A minibinder against purine nucleoside phosphorylase from Clostridia

A tryptophan, the bulkiest of side chains, sits beside an arginine in a helix at this site on purine nucleoside phosphorylase from Clostridia. Around them lie histidines, further arginines and a few acidic residues. Every structure and binding effect described here is inferred by computation, not observed in an experiment.

The target sequence: MDIKYIEYNKITHNRNTTDIREHEGVSYITFKNLSEAQVVHGFSTRIGGVSKGHLSTMNLSFHRGDDPDLVMENHRRLSEAIGYDHRKLVFSDQVHETRIHKVTEADIGKGITCESDIKGIDGLMTDVPGIPLITFYADCVPVYYYDPVKAVVAMNHSGWRGTVAKISREMIKALNSEYGCDPADLICAVGPSICRKCYEVSEDVAQEFEKAYTPEQYDTMITKKENGKYLLDLHVANYYNLVDNGVLPEHIDVTDICTCCNPEILFSHRASHGRRGNLGAVIMLK

The starting binder, of 94 residues: DLLDILEDLLEQGILTEDEYDRYKDRFEEAGEDTKKARKVVLELFENIVKKALSEKSQKKAIKEAKKELPELEDLEEMVDWFYDAADERGIIPI

Predicted complex (target, then binder):
Amino acid sequence: MDIKYIEYNKITHNRNTTDIREHEGVSYITFKNLSEAQVVHGFSTRIGGVSKGHLSTMNLSFHRGDDPDLVMENHRRLSEAIGYDHRKLVFSDQVHETRIHKVTEADIGKGITCESDIKGIDGLMTDVPGIPLITFYADCVPVYYYDPVKAVVAMNHSGWRGTVAKISREMIKALNSEYGCDPADLICAVGPSICRKCYEVSEDVAQEFEKAYTPEQYDTMITKKENGKYLLDLHVANYYNLVDNGVLPEHIDVTDICTCCNPEILFSHRASHGRRGNLGAVIMLK
Amino acid sequence: DLLDILEDLLEQGILTEDEYDRYKDRFEEAGEDTKKARKVVLELFENIVKKALSEKSQKKAIKEAKKELPELEDLEEMVDWFYDAADERGIIPI
């Protein structure tokens, strides 16, 4: 498998933070810190599924016009590879905001085996073993959280809106208020997603980041192009969102894999002009 | 295809159900007629930028769309263009 890796960044220290895994033709990505902590987790690729066309092959979304039987088989295959029960998945309708949902046993299977009432939610957290949390992607940033002291896992979806609105701050507050988690205990990963080199954005987007970060931080995440547009580094921004809210730098692994640089292996909205399936980010307590 | 765009915009709350239905009917009415489809694509783009962008950025985005859309030859190019234009401006359906 021929992966194009992101250049080293001295802010995030993103060198060698991931591993490529394979199980019976299914390929997926793990983070070294979460693997060392023995947390069940992963980020899917488009490899090893049964979907066709622009959804080929491992599409995980029921909302991209795919055959739902094929999407279900893709979930089953990914679950065997990573090590969870796909029938117990919990996910929400993601809306690019900052609301967090505490997942309990009553939520098991919502969205996959039964109808879901979890709407308007971009982050999920639980202390219940055996409940796999999943969020969906094609360039936006997954952020993984594990508290080994309180035995809690969490996941949030962080596109540019969630990033600039500081969804990680809301997650860390929720983990503290609901479970007593200390941010210094959290082990975090900023997952595979679009990198600075690929993420050209308009001035409107860049201005929101200028307002939300210190001038020094902003200078490290933005490159102004001669064409009046900007390259935006969501990985650096999400890194700051974690450290600014008490996560220790040595507890954060940041992706060395860009979805947009690797469109043959990963679905990318930007690289495909919107013709793509969705990838999944999964985390579960044993 | 052009209907996938509408589904994404509805799912993200950018379009209302009434707007979705009206644009769906207009795309179906246009069929393979690229001139009619291009007009609907422009109007849809104008609608979403008015909802999402500052007034200054709206005017710039609409001016660019009016310049770029006439150069597109078929429906597939219009789909590509719409997703790219929305994505660049942070109005991405995911």

The binder's fifth helix initially lies along the target's His269, Arg270, His273 and Arg275, while its first helix reaches Arg64. Each mutant is made from the best design so far, the incumbent, and compared with it. Mutations are always in the binder, and the contact partners named belong to the target.

Mutant 1. Predicted binding verdict, proline 93 to aspartate in the binder: improved. Pro93, in the final loop, has no stable contact. Asp93 rests against the target's His96, Gly159 and Trp160 and hydrogen bonds to the backbone of Trp160 and Arg161. A carboxylate can accept bonds from backbone amides, as proline's ring cannot, which probably explains the gain. This mutant becomes the incumbent.

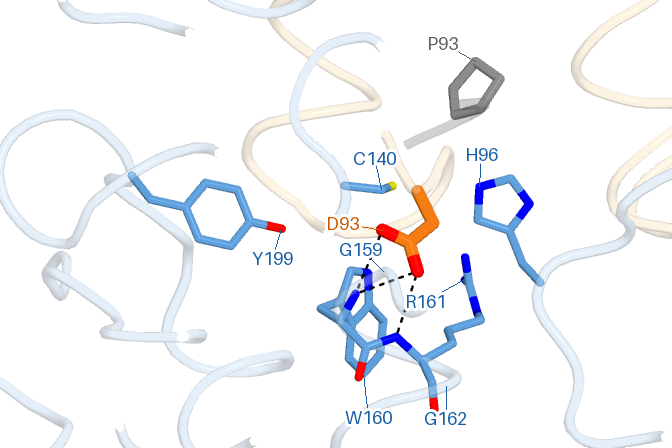
Proline 93 to aspartate near the target's His96, Trp160 and Arg161, with the old binder overlaid on the new pose, the old side chain gray, the new one orange and target residues blue. Only one of the repeated predictions is pictured each time, with dashes for its possible hydrogen bonds; the description keeps to bonds found in a majority of the models.

Mutant 2. Changing glutamine 12 to isoleucine and glutamate 88 to asparagine leaves the predicted hold on the target about as it was. In the first helix, Ile12 only grazes His96, where Gln12 packs. In the fifth, Asn88 keeps the backbone bond to Ser202 but loses both a salt bridge to Lys229 and an awkward closeness to the like-charged Glu200. Those effects may cancel. The incumbent stays.

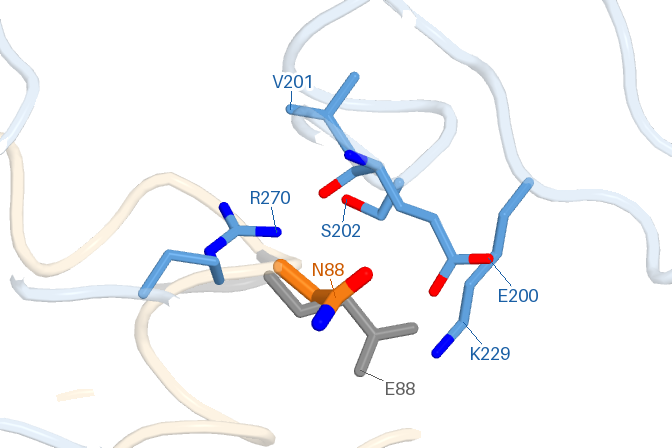
Glutamate 88 to asparagine, with the target's Glu200, Ser202 and Lys229.

Mutant 3. In the modelling, leucine 10 to lysine with glutamine 12 to asparagine appears to boost binding. Position 10 has no lasting contact either way. The shorter Asn12 trades packing on His96 for a hydrogen bond to Arg161, a good donor for its amide oxygen. That bond is a plausible cause, though the mutations are not tested separately. Both are carried forward.

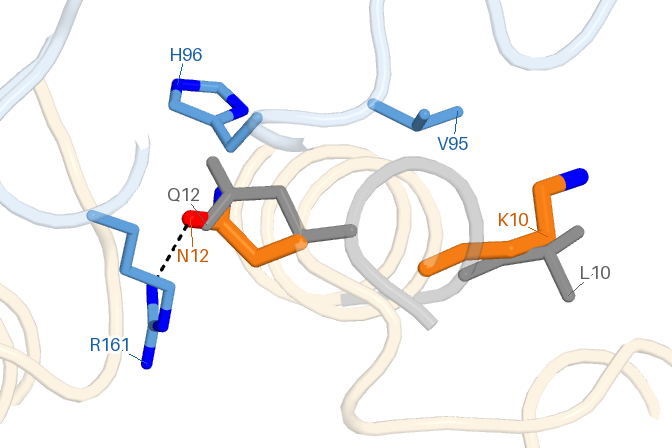
Glutamine 12 to asparagine and leucine 10 to lysine, with the target's Val95, His96 and Arg161.

Mutant 4. Computed binding verdict, aspartate 4 to isoleucine with aspartate 87 to phenylalanine: much worsened. Ile4, in the first helix, packs on Arg64, which Asp4 only brushes. Phe87, in the fifth, replaces a hydrogen bond to His269 with packing on Ile194, Tyr199, His269 and Arg270. Placing greasy groups where acids sit near arginines may cost more than the packing repays. Neither mutation is kept.

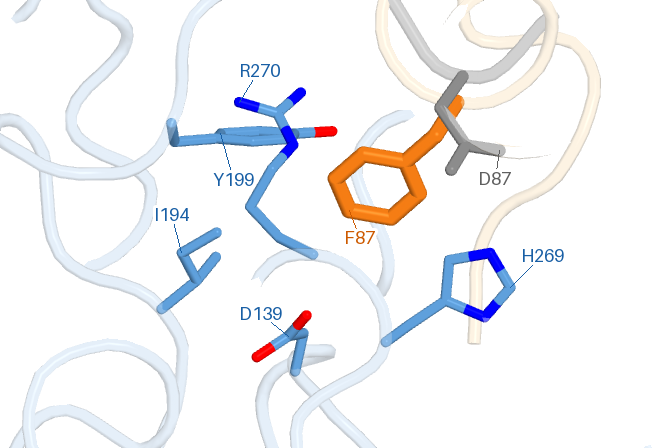
Aspartate 87 to phenylalanine, among the target's Ile194, Tyr199, His269 and Arg270.

Mutant 5. Changing arginine 89 to histidine leaves the expected hold looser. Both side chains, late in the fifth helix, only skim the target's Ser202 and Val205, so the contacts do not explain the loss. Arg89 stays.

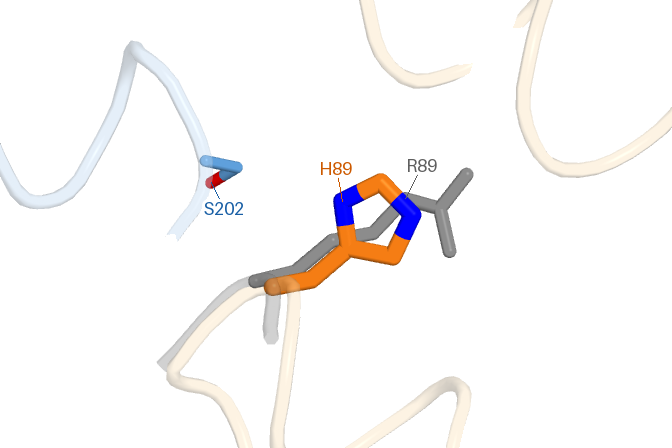
Arginine 89 to histidine, beside the target's Ser202.

Mutant 6. By computation, glutamate 64 to aspartate with tyrosine 83 to aspartate appears to strengthen binding. Position 64, in the fourth helix, has no steady partner before or after. Tyr83, in the fifth, packs on His269, His273 and Gly274; Asp83 still meets both histidines and adds a hydrogen bond to His269. Nearby, the binder's Asp87 switches from His269 to a salt bridge with Arg270. A small acid may suit this basic patch, although the credit belongs to the pair. Both enter the incumbent.

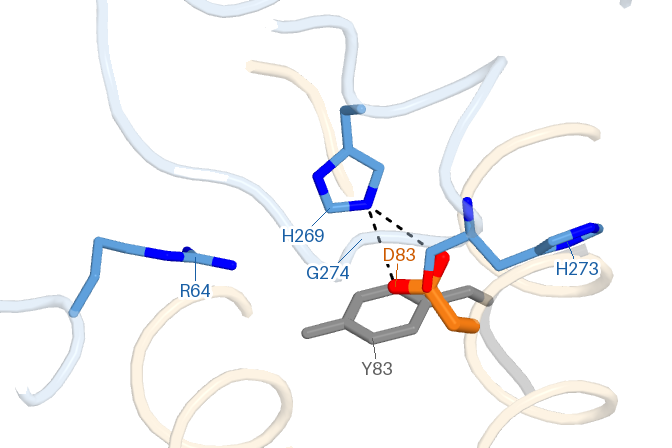
Tyrosine 83 to aspartate, with the target's His269, His273 and Gly274.

Mutant 7. Predicted binding verdict, glutamate 76 to isoleucine: sharply worsened. Glu76, in the fifth helix, pairs with Arg275 in the starting design but has no stable contact in the incumbent. The mutant cannot be placed on the target with confidence, so contacts offer no explanation. The charge may help at a distance, or support the binder's fold. Glu76 stays.

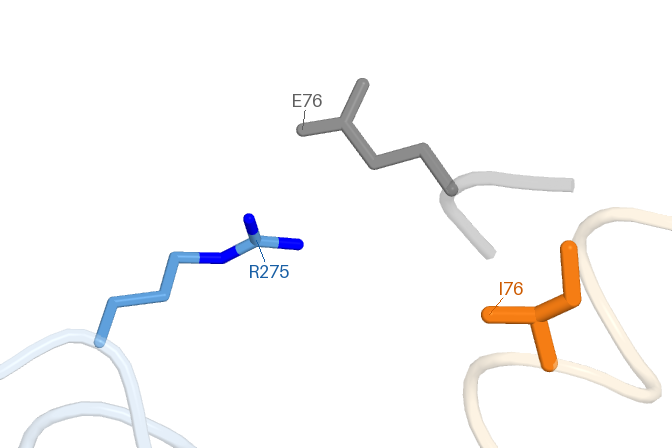
Glutamate 76 to isoleucine near the target's Arg275, with the mutant overlaid on the earlier design's pose.

Mutant 8. Changing glutamate 11 to glutamine and leucine 53 to phenylalanine loosens the modelled hold. Position 11, in the first helix, remains in only glancing contact around Val95 and His96. In its loop, Phe53 packs on Asp204 as leucine does, but the neighboring binder residue Ser54 loses its backbone bond to that aspartate. The ring may disturb the loop, or the lost charge may matter. Both mutations are dropped.

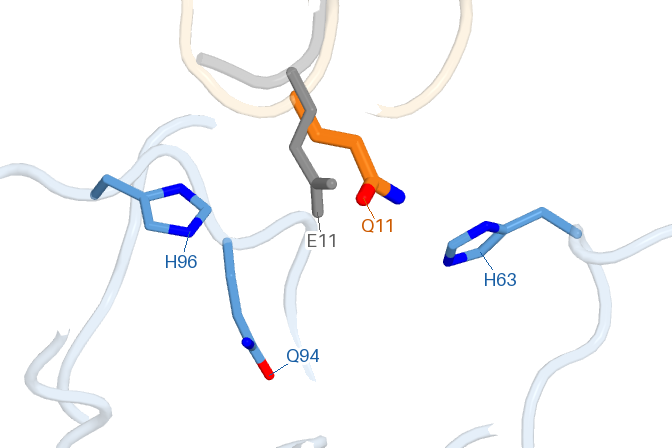
Glutamate 11 to glutamine, near the target's His63, Gln94 and His96.

Mutant 9. In the prediction, leucine 53 to methionine appears neutral. Met53 touches the target's Asp204 more lightly than leucine, suggesting that close packing here is dispensable. The incumbent is unchanged.

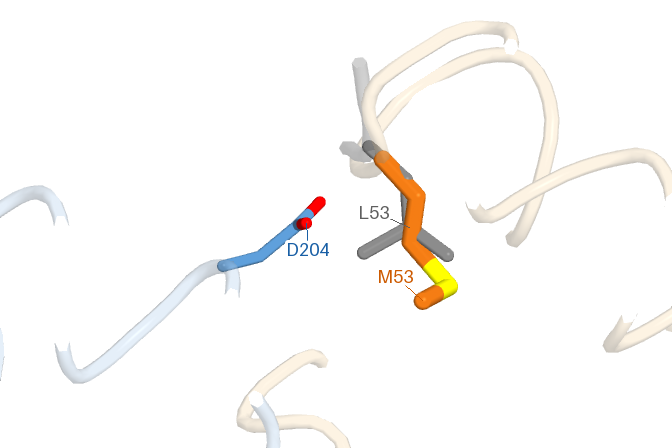
Leucine 53 to methionine, beside the target's Asp204.

Mutant 10. Computed binding verdict, aspartate 1 to glutamate with serine 57 to arginine: worsened. At the binder's N terminus, Glu1 loses the salt bridge that Asp1 makes with Arg275. In the fourth helix, Arg57 replaces serine's hydrogen bond to Asp204 with salt bridges to Glu203 and Asp204, while the binder's Ser54 loses its backbone bond there. New charge pairs need not outweigh what is given up. Neither mutation is kept.

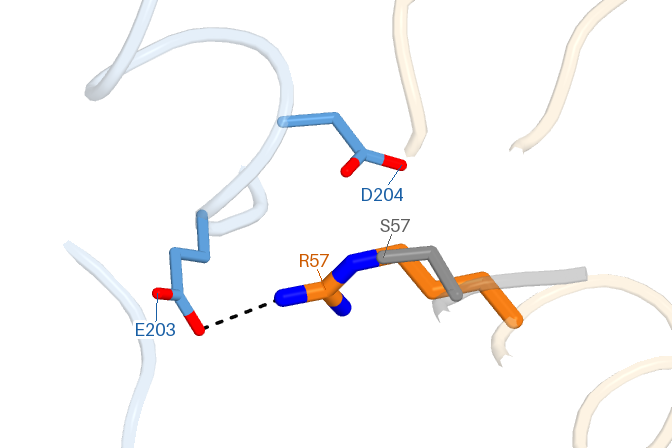
Serine 57 to arginine, with the target's Glu203 and Asp204.

Mutant 11. Changing asparagine 12 to glutamine and glutamate 88 to alanine leaves the predicted grip weaker. Gln12 returns to His96, abandoning the hydrogen bond to Arg161. Ala88 keeps the backbone bond to Ser202 but has neither the packing on Val201 and Lys229 nor the salt bridge. Either loss could be responsible, and the incumbent stands.

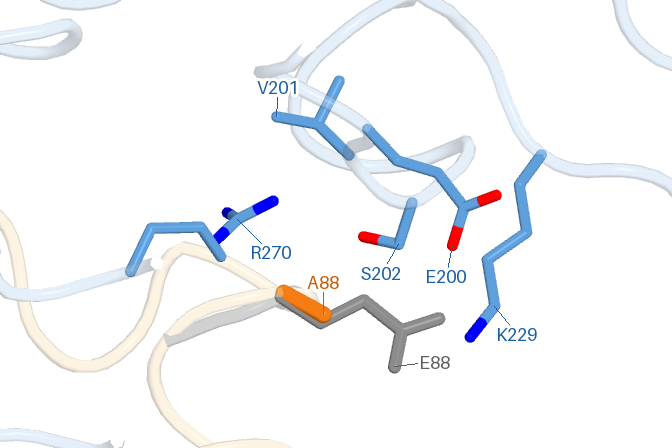
Glutamate 88 to alanine, with the target's Val201, Ser202 and Lys229.

Mutant 12. As modelled, aspartate 87 to asparagine appears to make little difference to binding. The salt bridge to the target's Arg270 becomes a hydrogen bond, so a neutral polar partner seems sufficient. Asp87 is retained.

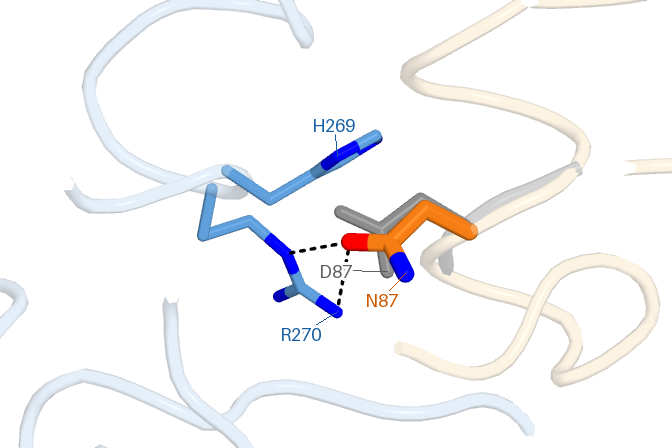
Aspartate 87 to asparagine, with the target's His269 and Arg270.

Mutant 13. Expected binding verdict, asparagine 12 to glutamine with arginine 89 to histidine: worsened. Gln12 again exchanges Arg161 for His96, while His89 rests on Ser202 as arginine does. Since His89 is unfavorable alone in mutant 5, this result cannot establish the value of Asn12. Both mutations are discarded.

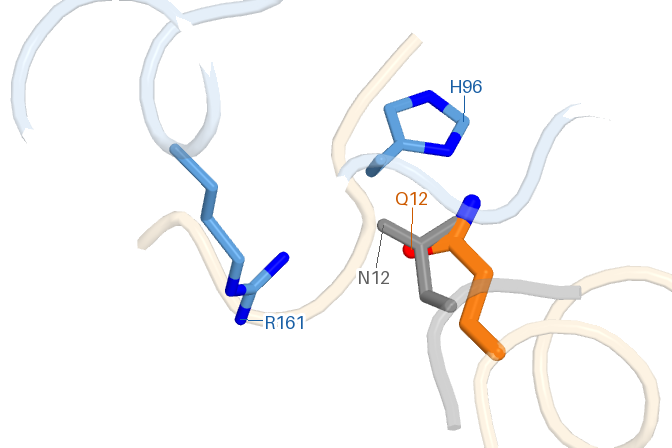
Asparagine 12 to glutamine, with the target's His96 and Arg161.

Mutant 14. Changing aspartate 84 to serine and glutamate 88 to threonine leaves the computed hold roughly as it was. Ser84, in the fifth helix, loses packing on His273 but preserves the hydrogen bond. Thr88 keeps only the backbone bond to Ser202. Apparently the two charges can go while these bonds remain. The incumbent stays.

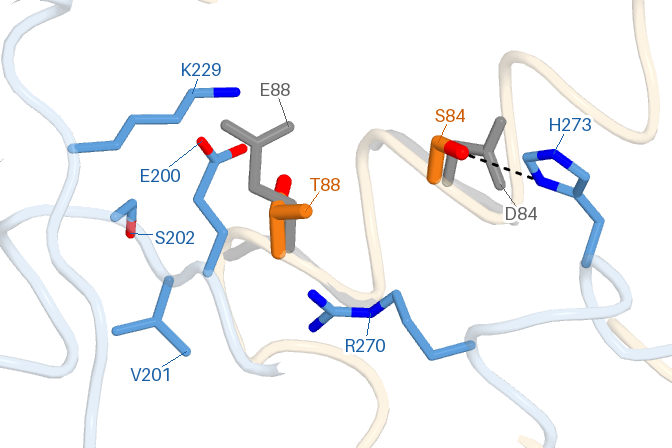
Aspartate 84 to serine and glutamate 88 to threonine, with the target's Ser202, Lys229 and His273.

Mutant 15. In the calculation, leucine 53 to arginine appears to compromise binding. Although the target's Asp204 offers an opposite charge, Arg53 finds no stable partner. Leucine's packing and the backbone bond from the binder's Ser54 both disappear, perhaps because the loop shifts. Leu53 stays.

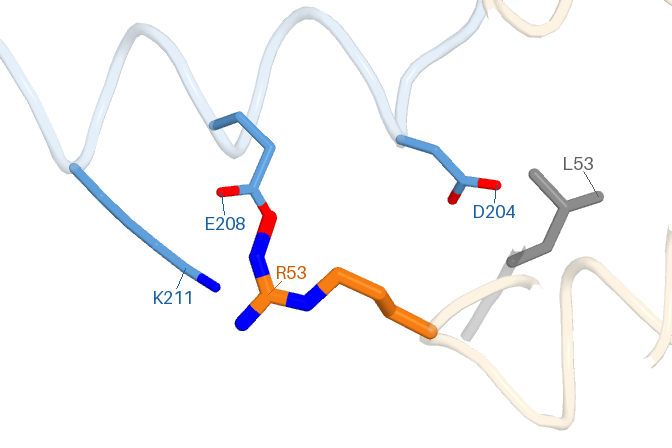
Leucine 53 to arginine, near the target's Asp204, Glu208 and Lys211.

Mutant 16. Predicted binding verdict, aspartate 83 to glutamate: worsened. Glu83 still hydrogen bonds to His269 and lies against His273, but no longer packs on His269. With the charge unchanged, the extra methylene probably spoils the fit. Asp83 stays.

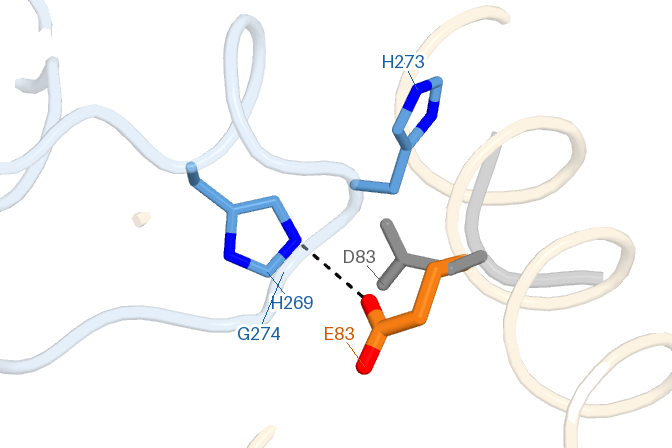
Aspartate 83 to glutamate, with the target's His269, His273 and Gly274.

Mutant 17. Changing leucine 53 to isoleucine and aspartate 87 to glutamate leaves the modelled hold much the same. Ile53 only grazes Asp204, while Glu87 keeps the salt bridge to Arg270 and adds packing on it and His269. A longer acid seems tolerable here, but the incumbent remains.

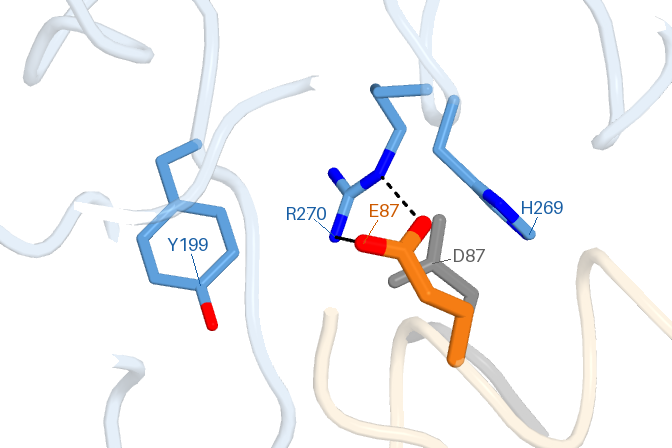
Aspartate 87 to glutamate, with the target's Tyr199, His269 and Arg270.

The best design overall is mutant 6, carrying Lys10, Asn12, Asp64, Asp83 and Asp93. It has a confidently modelled interface and is predicted to bind far better than the starting binder.

Its sequence: DLLDILEDLKENGILTEDEYDRYKDRFEEAGEDTKKARKVVLELFENIVKKALSEKSQKKAIKDAKKELPELEDLEEMVDWFDDAADERGIIDI

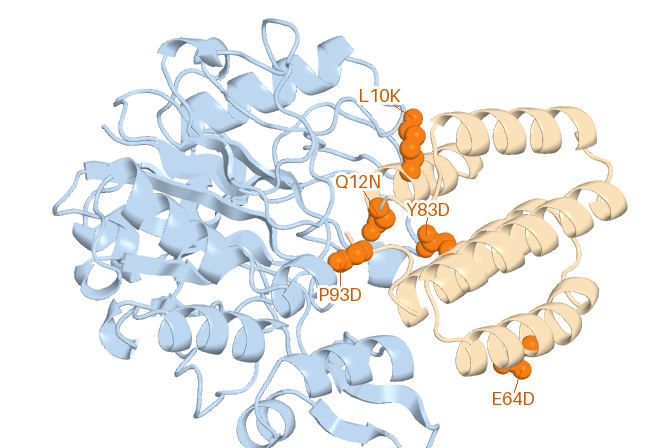
The final complex, with the target pale blue, the binder pale orange and side chains that differ from the start as orange spheres.

The predictions favor a binder that meets this target with short, polar, often acidic side chains. The clearest case is aspartate at binder position 93, bonding to the backbone of the target's Trp160 and Arg161. Aspartate is also preferred over glutamate at 83, against His269 and His273. Asparagine at 12 reaches Arg161, though its benefit is never isolated. The binder's Asp1, Asp4, Asp8 and Asp80 supply salt bridges to Arg64 and Arg275.

Binder position 87 accepts an acid or asparagine facing Arg270. Positions 84 and 88 tolerate small polar residues that preserve the bonds to His273 and Ser202, and 53 suits leucine or a similar nonaromatic hydrophobe. The predictions favor keeping Glu76 and Arg89, for reasons the contacts leave unclear. They argue against arginine at 53 and, less certainly, against arginine at 57 or hydrophobic replacements for the acids at 4 and 87, which are tested only in pairs.